Q: The target is a polymerase beta nucleotidyltransferase domain-containing protein from Adlercreutzia: MYEYCDIAMCPASVLTTVDETVAAVAAICRDHQSEAWLFGSQARHEAHAGSDIDIAVRSDDFDAIEELVDEIDTVFLIDLVDLNVTHKKGLEDAWISIA

The starting minibinder is: SRRRREGVERVFEEIRREIREEIKDKPGIRELILFALEELYALAEALGDDPGALNEAMREYLIPFYQAIKGTEAANYMHLLLGFRKRVQKVVQ

In silico complex, binder last:
Amino acid sequence: MYEYCDIAMCPASVLTTVDETVAAVAAICRDHQSEAWLFGSQARHEAHAGSDIDIAVRSDDFDAIEELVDEIDTVFLIDLVDLNVTHKKGLEDAWISIA
Amino acid sequence: SRRRREGVERVFEEIRREIREEIKDKPGIRELILFALEELYALAEALGDDPGALNEAMREYLIPFYQAIKGTEAANYMHLLLGFRKRVQKVVQ
Repeated sequence: MYEYCDIAMCPASVLTTVDETVAAVAAICRDHQSEAWLFGSQARHEAHAGSDIDIAVRSDDFDAIEELVDEIDTVFLIDLVDLNVTHKKGLEDAWISIA
Repeated sequence: SRRRREGVERVFEEIRREIREEIKDKPGIRELILFALEELYALAEALGDDPGALNEAMREYLIPFYQAIKGTEAANYMHLLLGFRKRVQKVVQ
């Protein structure tokens, strides 16, 4: 017995807040057994109307996560950083675990 | 630059075609989504040399636009406008 929601039958909604958008990215990362952190101006609470959402991801499935995140209906631009490719010093500074 | 403007124009033409293909049976909704696309295109023409300003301007347009149509059938087509914004941002960055 399956409960399912056909994409054609689900109401469309656009995420208009940072919290909703971050939660959507976090859910995708969790589905892929992957770790993620919010960083940048959103993590430092310095964001303004033009700020992007910066998320660092450690995953064996980064390309799949990137494709799914690209499909999120949100008013924010999301910048994903692949931690398996990019080495950043100060990873612990002001980074907030989300998955 | 000319190359950037041509890239933005190509994205505009592609999304306009997608709107017309996806919204065939509801001309009022189609015209509304096309109007919003034209407004976003005008922002890209005006602010294409400043990607941060463009990002802010498009979000400031899209939030109240979406809030005005939220809960109506037109909201089902927001992905087309959000797609335009994402593709244009890649061109101008």

A: All structures and outcomes described here are a structural model's predictions, plausible but not verified by measurement.

Q: Binder Y66, on helix 3, rests against target S13, V14 and T16 and hydrogen-bonds to the V14 backbone. How does Y66W compare with the starting sequence in affinity?

A: It is predicted to match closely, so the start remains the parent sequence. Tryptophan reaches target A12 and keeps S13 and V14, but gives up T16 and the hydrogen bond, perhaps an even trade.

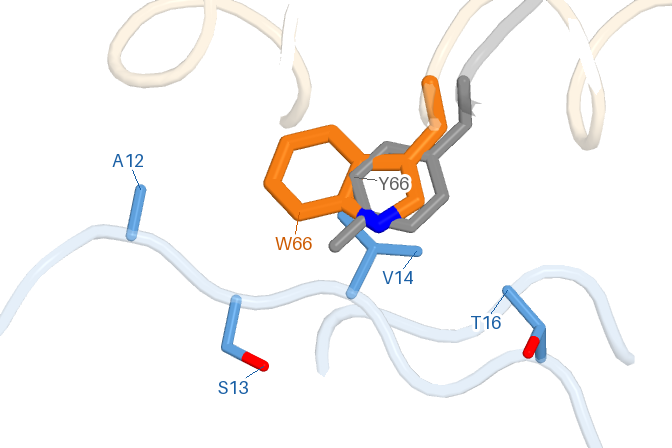
Y66W beside target A12, S13, V14 and T16, with the old side chain gray, the new one orange and target residues blue. Only one of the repeated predictions is pictured each time, with dashes for its possible hydrogen bonds; a bond that most other predictions lack is treated as absent in the text.

Q: Binder R85, on helix 4, hydrogen-bonds to the backbone of target V75 and lies against V75 and L77. Is it correct that R85Q outperforms the parent sequence?

A: Yes, it is predicted to bind better, and it is carried forward. Glutamine keeps the hydrogen bond and the L77 contact, while binder N55, I63 and L82 gain packing against target G50, T16 and V75, respectively. Shedding arginine's bulky tip may let the helices settle closer.

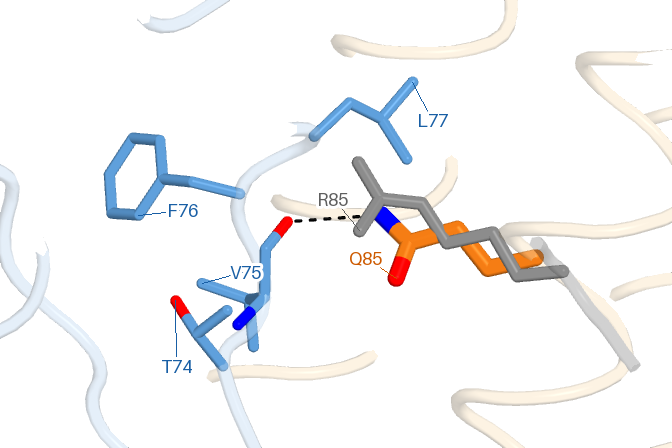
R85Q with target T74, V75, F76 and L77.

Q: Binder N55 hydrogen-bonds to target D52 and the G50 backbone, and both it and binder Q89 touch target L77. Would N55Y/Q89G be worth keeping?

A: Not especially; predicted binding barely changes. Tyrosine lies against target G50 and L77 without either hydrogen bond, and glycine hardly reaches L77. The ring's broad surface may offset those losses.

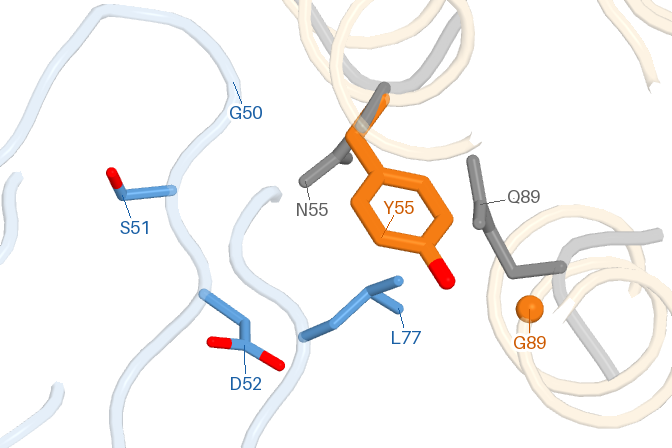
N55Y/Q89G with target G50, D52 and L77.

Q: N55Q/E56W/Y66S replaces the binder's hydrogen-bonding N55 and Y66, plus E56, which touches target A49. Is that bad news for binding?

A: No, the prediction is neutral. Glutamine touches target G50 and L77, tryptophan covers A49, and serine reaches only V14. The hydrogen bonds from binder positions 55 and 66 disappear, suggesting that they are dispensable here.

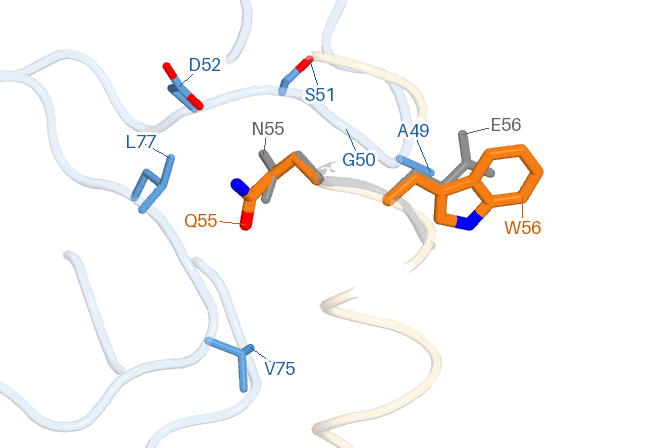
N55Q/E56W with target A49, G50, D52 and L77.

Q: Binder M78, on helix 4, sits against target V14. What is the binding consequence of M78Y?

A: Greatly reduced binding is predicted. Tyrosine still touches V14, but binder N55 loses its packing against target G50, and binder Y66 loses target S13. A rigid ring probably fits poorly where flexible methionine sits, shifting the binder.

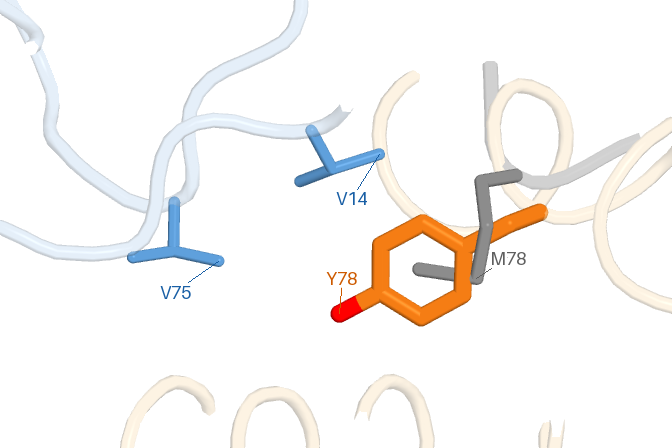
M78Y with target V14 and V75.

Q: Binder E56 touches target A49, while binder L82 nestles among target V14, D73, T74 and V75. Is the E56M/L82R mutant stronger, weaker or unchanged?

A: It is predicted to be far weaker, and cannot be placed reliably on the target. Forcing a long, charged arginine between two valines is a plausible cause, although neither mutation is examined alone.

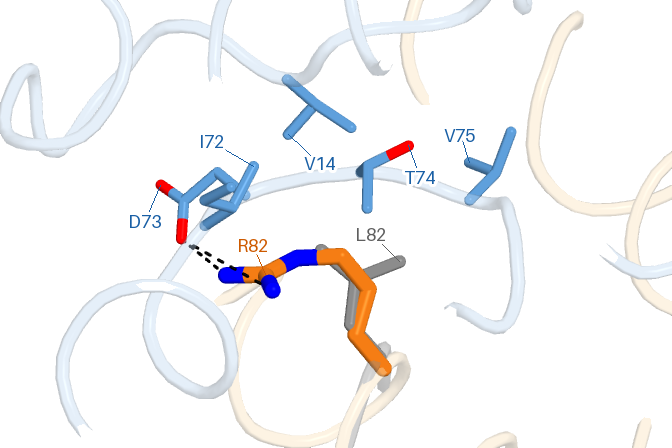
L82R with target V14, D73, T74 and V75.

Q: How does E56V, at that same contact with target A49, compare with the parent sequence?

A: Its computed affinity is about the same. Valine keeps the A49 contact, though binder N55 no longer packs against target G50. Touching a small alanine apparently does not require glutamate's charge.

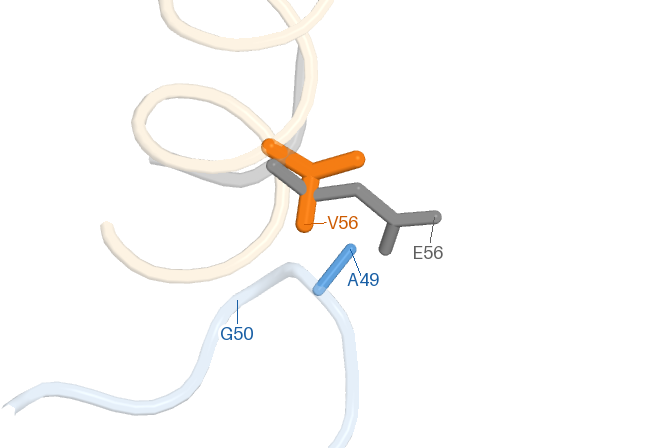
E56V with target A49 and G50.

Q: Binder Y66 lies along target S13, V14 and T16, and the binder's terminal Q93 just grazes target D52. Is it fair to say Y66W/Q93N beats the parent sequence?

A: No, predicted binding is on par. Tryptophan again covers target A12, S13 and V14, while asparagine finds no lasting contact. The binder's tip probably contributes little.

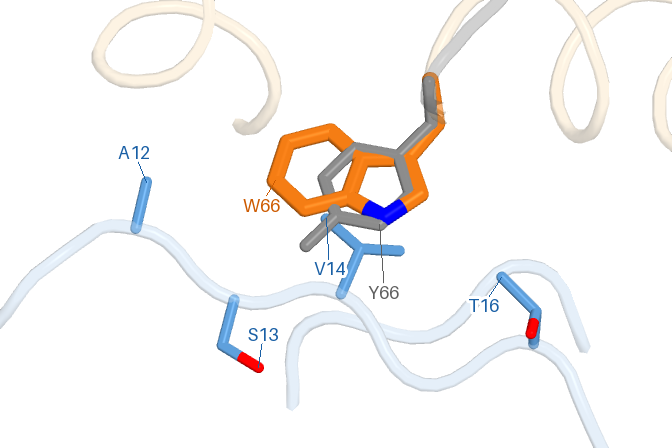
Y66W with target A12, S13, V14 and T16.

Q: Binder K86 hydrogen-bonds to the backbones of target D70 and I72, and binder Q89 touches target L77. Would K86L/Q89L be worth adopting?

A: No, predicted binding declines sharply. Binder L89 still meets target L77, but L86 only brushes it. Binder L82 also loses target T74, and binder Q85 loses L77. Leucine's side chain cannot replace lysine's hydrogen bonds, which may explain the decline, though the two mutations are not separated.

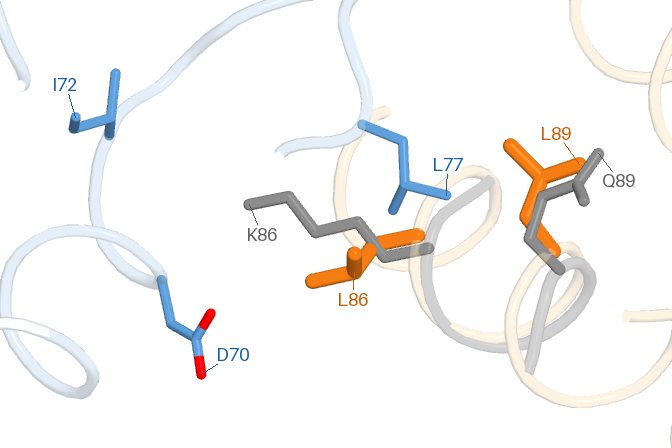
K86L/Q89L with target D70, I72 and L77.

Q: Is Q93S, at the binder's glancing contact with target D52, bad news?

A: No, it is neutral news in the prediction. Serine has no stable partner, as suits a loose chain end. Binder N55 loses its packing against target G50 at no evident cost.

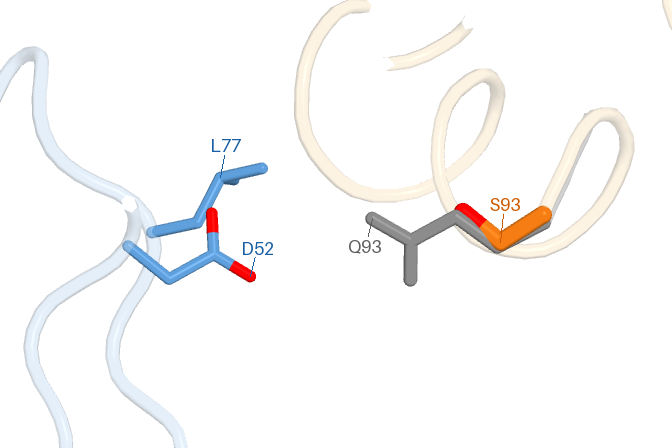
Q93S with target D52 and L77.

Q: Binder Y66, M78 and L82 all converge on target V14. What does Y66S/M78V/L82V do to binding?

A: Modelled binding is greatly reduced, and no dependable bound arrangement emerges. Shrinking all three probably dismantles the hydrophobic pocket around V14. Y66S is tolerated in an earlier mutant, which casts suspicion on the two valines or the combined loss.

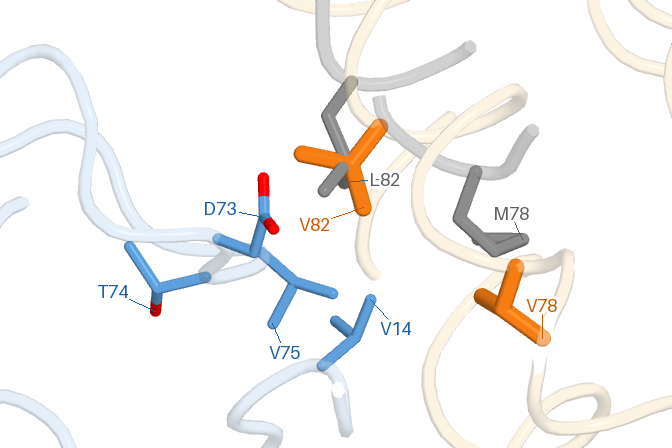
M78V/L82V with target V14, D73, T74 and V75.

Q: Binder E56 touches target A49, binder L62 skims target V75, and binder Y66 hydrogen-bonds to target V14. Where does E56V/L62Y/Y66F belong: stronger, weaker or no change?

A: Weaker, by prediction. Valine keeps target A49, tyrosine still only skims V75, and phenylalanine holds S13 and V14 without T16 or the hydrogen bond. Binder Q85 also loses its bond to the target V75 backbone. Since E56V alone is neutral and position 66 tolerates other changes, crowding by L62Y is a possible cause.

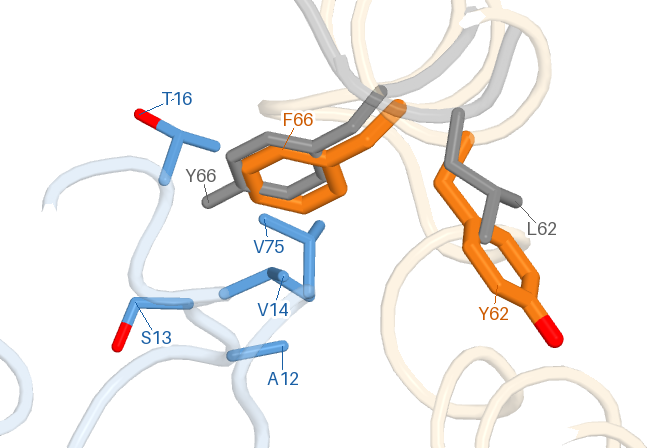
L62Y/Y66F with target S13, V14, T16 and V75.

Q: Binder Y66 spans target S13, V14 and T16, while binder A75 and Q93 scarcely reach target A12 and D52, respectively. How does Y66A/A75V/Q93M compare with the parent sequence?

A: The expected affinity is much the same. Alanine touches only target V14, the new valine rests against target A12, and methionine has no steady partner. The added A12 contact may compensate for the missing ring.

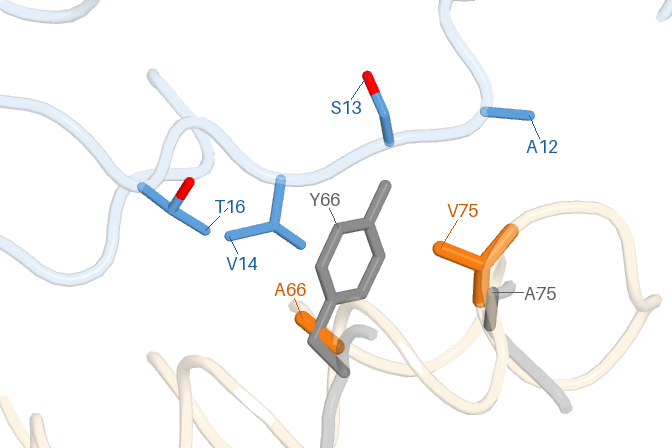
Y66A/A75V with target A12, S13, V14 and T16.

Q: Binder D50 sits in a loop without lasting target contact, while binder Q85 bonds to the target V75 backbone and touches L77. Does D50N/Q85K outperform the parent sequence?

A: No, it is predicted to be on par, so the parent sequence still carries only R85Q. Asparagine stays out of contact, and lysine keeps the backbone bond but loses L77. Binder R59 gains a bond to the target S51 backbone. Positive charge thus seems acceptable at position 85, where arginine, glutamine and lysine can all donate a hydrogen bond.

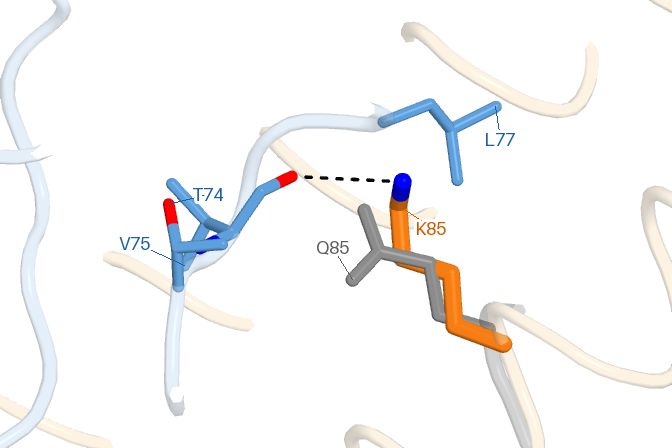
Q85K with target T74, V75 and L77.

Q: On helix 3, binder M58 and F65 have no persistent target contact, while Y66 meets target S13, V14 and T16. Would M58L/F65H/Y66W be worth keeping?

A: Yes, predicted binding improves, and all three join the parent sequence. Tryptophan covers target A12, S13 and V14, while leucine and histidine remain off the interface. Y66W alone is neutral in the starting sequence, so the gain probably involves the other mutations, but the contacts do not explain it.

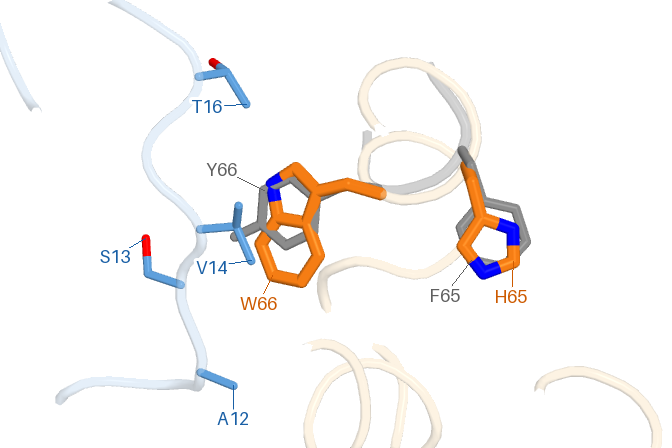
F65H/Y66W with target A12, S13, V14 and T16.

Q: Binder E56 leans on target A49, and binder Q89 on target L77. Is E56A/Q89M bad news for this new parent sequence?

A: No, good news: predicted binding rises, and both are kept. Each holds the same partner, though binder N55 loses its packing against target G50. Alanine may suit the small A49, and flexible, nonpolar methionine may mould around L77, but neither can be credited separately.

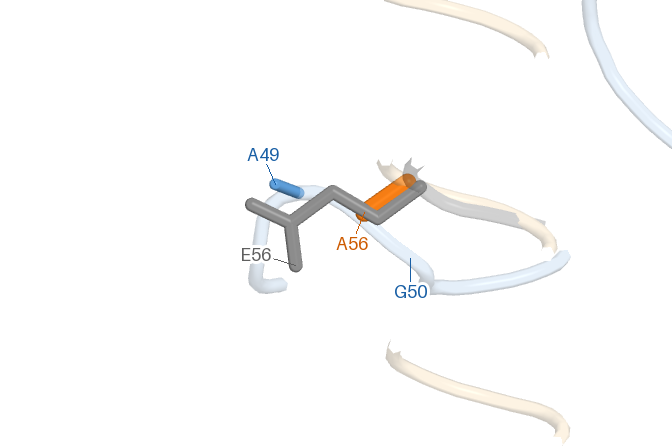
E56A with target A49 and G50.

Q: Which design is best overall?

A: The E56A/M58L/F65H/Y66W/R85Q/Q89M mutant has a confidently modelled interface and is predicted to bind far better than the start. Its sequence is: SRRRREGVERVFEEIRREIREEIKDKPGIRELILFALEELYALAEALGDDPGALNAALREYLIPHWQAIKGTEAANYMHLLLGFQKRVMKVVQ

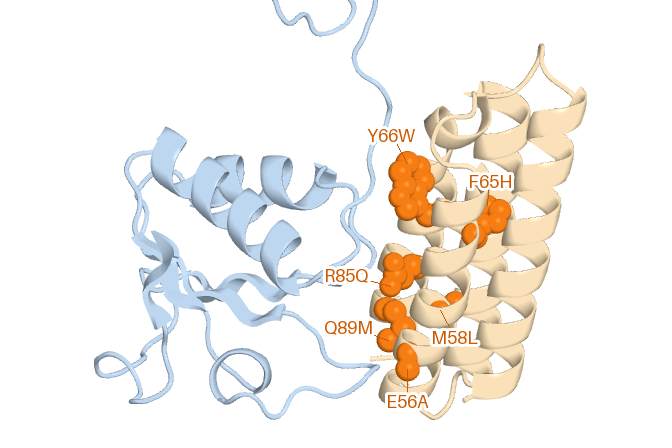
The whole final complex, with the target pale blue, the binder pale orange and side chains that differ from the start as orange spheres.

Q: What does this target want from a binder?

A: The predictions favor helices 3 and 4 covering the nonpolar loop residues V14, V75 and L77 of the target while donating hydrogen bonds to its exposed backbone. On the binder, that means methionine at 78 and leucine at 82 against target V14, I63 against target T16 and V75, and methionine at 89 against target L77, favored together with alanine at 56.

For the polar contacts, they favor glutamine over arginine at binder position 85, bonding to target V75, and retaining binder K86, bonding to target D70. Binder R59 bonds to the backbones of target A49, S51 and V75, although no mutant tests it. Binder positions 55, 56, 66 and 93 accept varied side chains, and tryptophan at 66 is favored in company with L58 and H65.

The predictions argue against tyrosine at binder position 78, and against the combinations that put arginine at 82, shrink the pocket around target V14, place leucines at 86 and 89, or bring tyrosine to 62.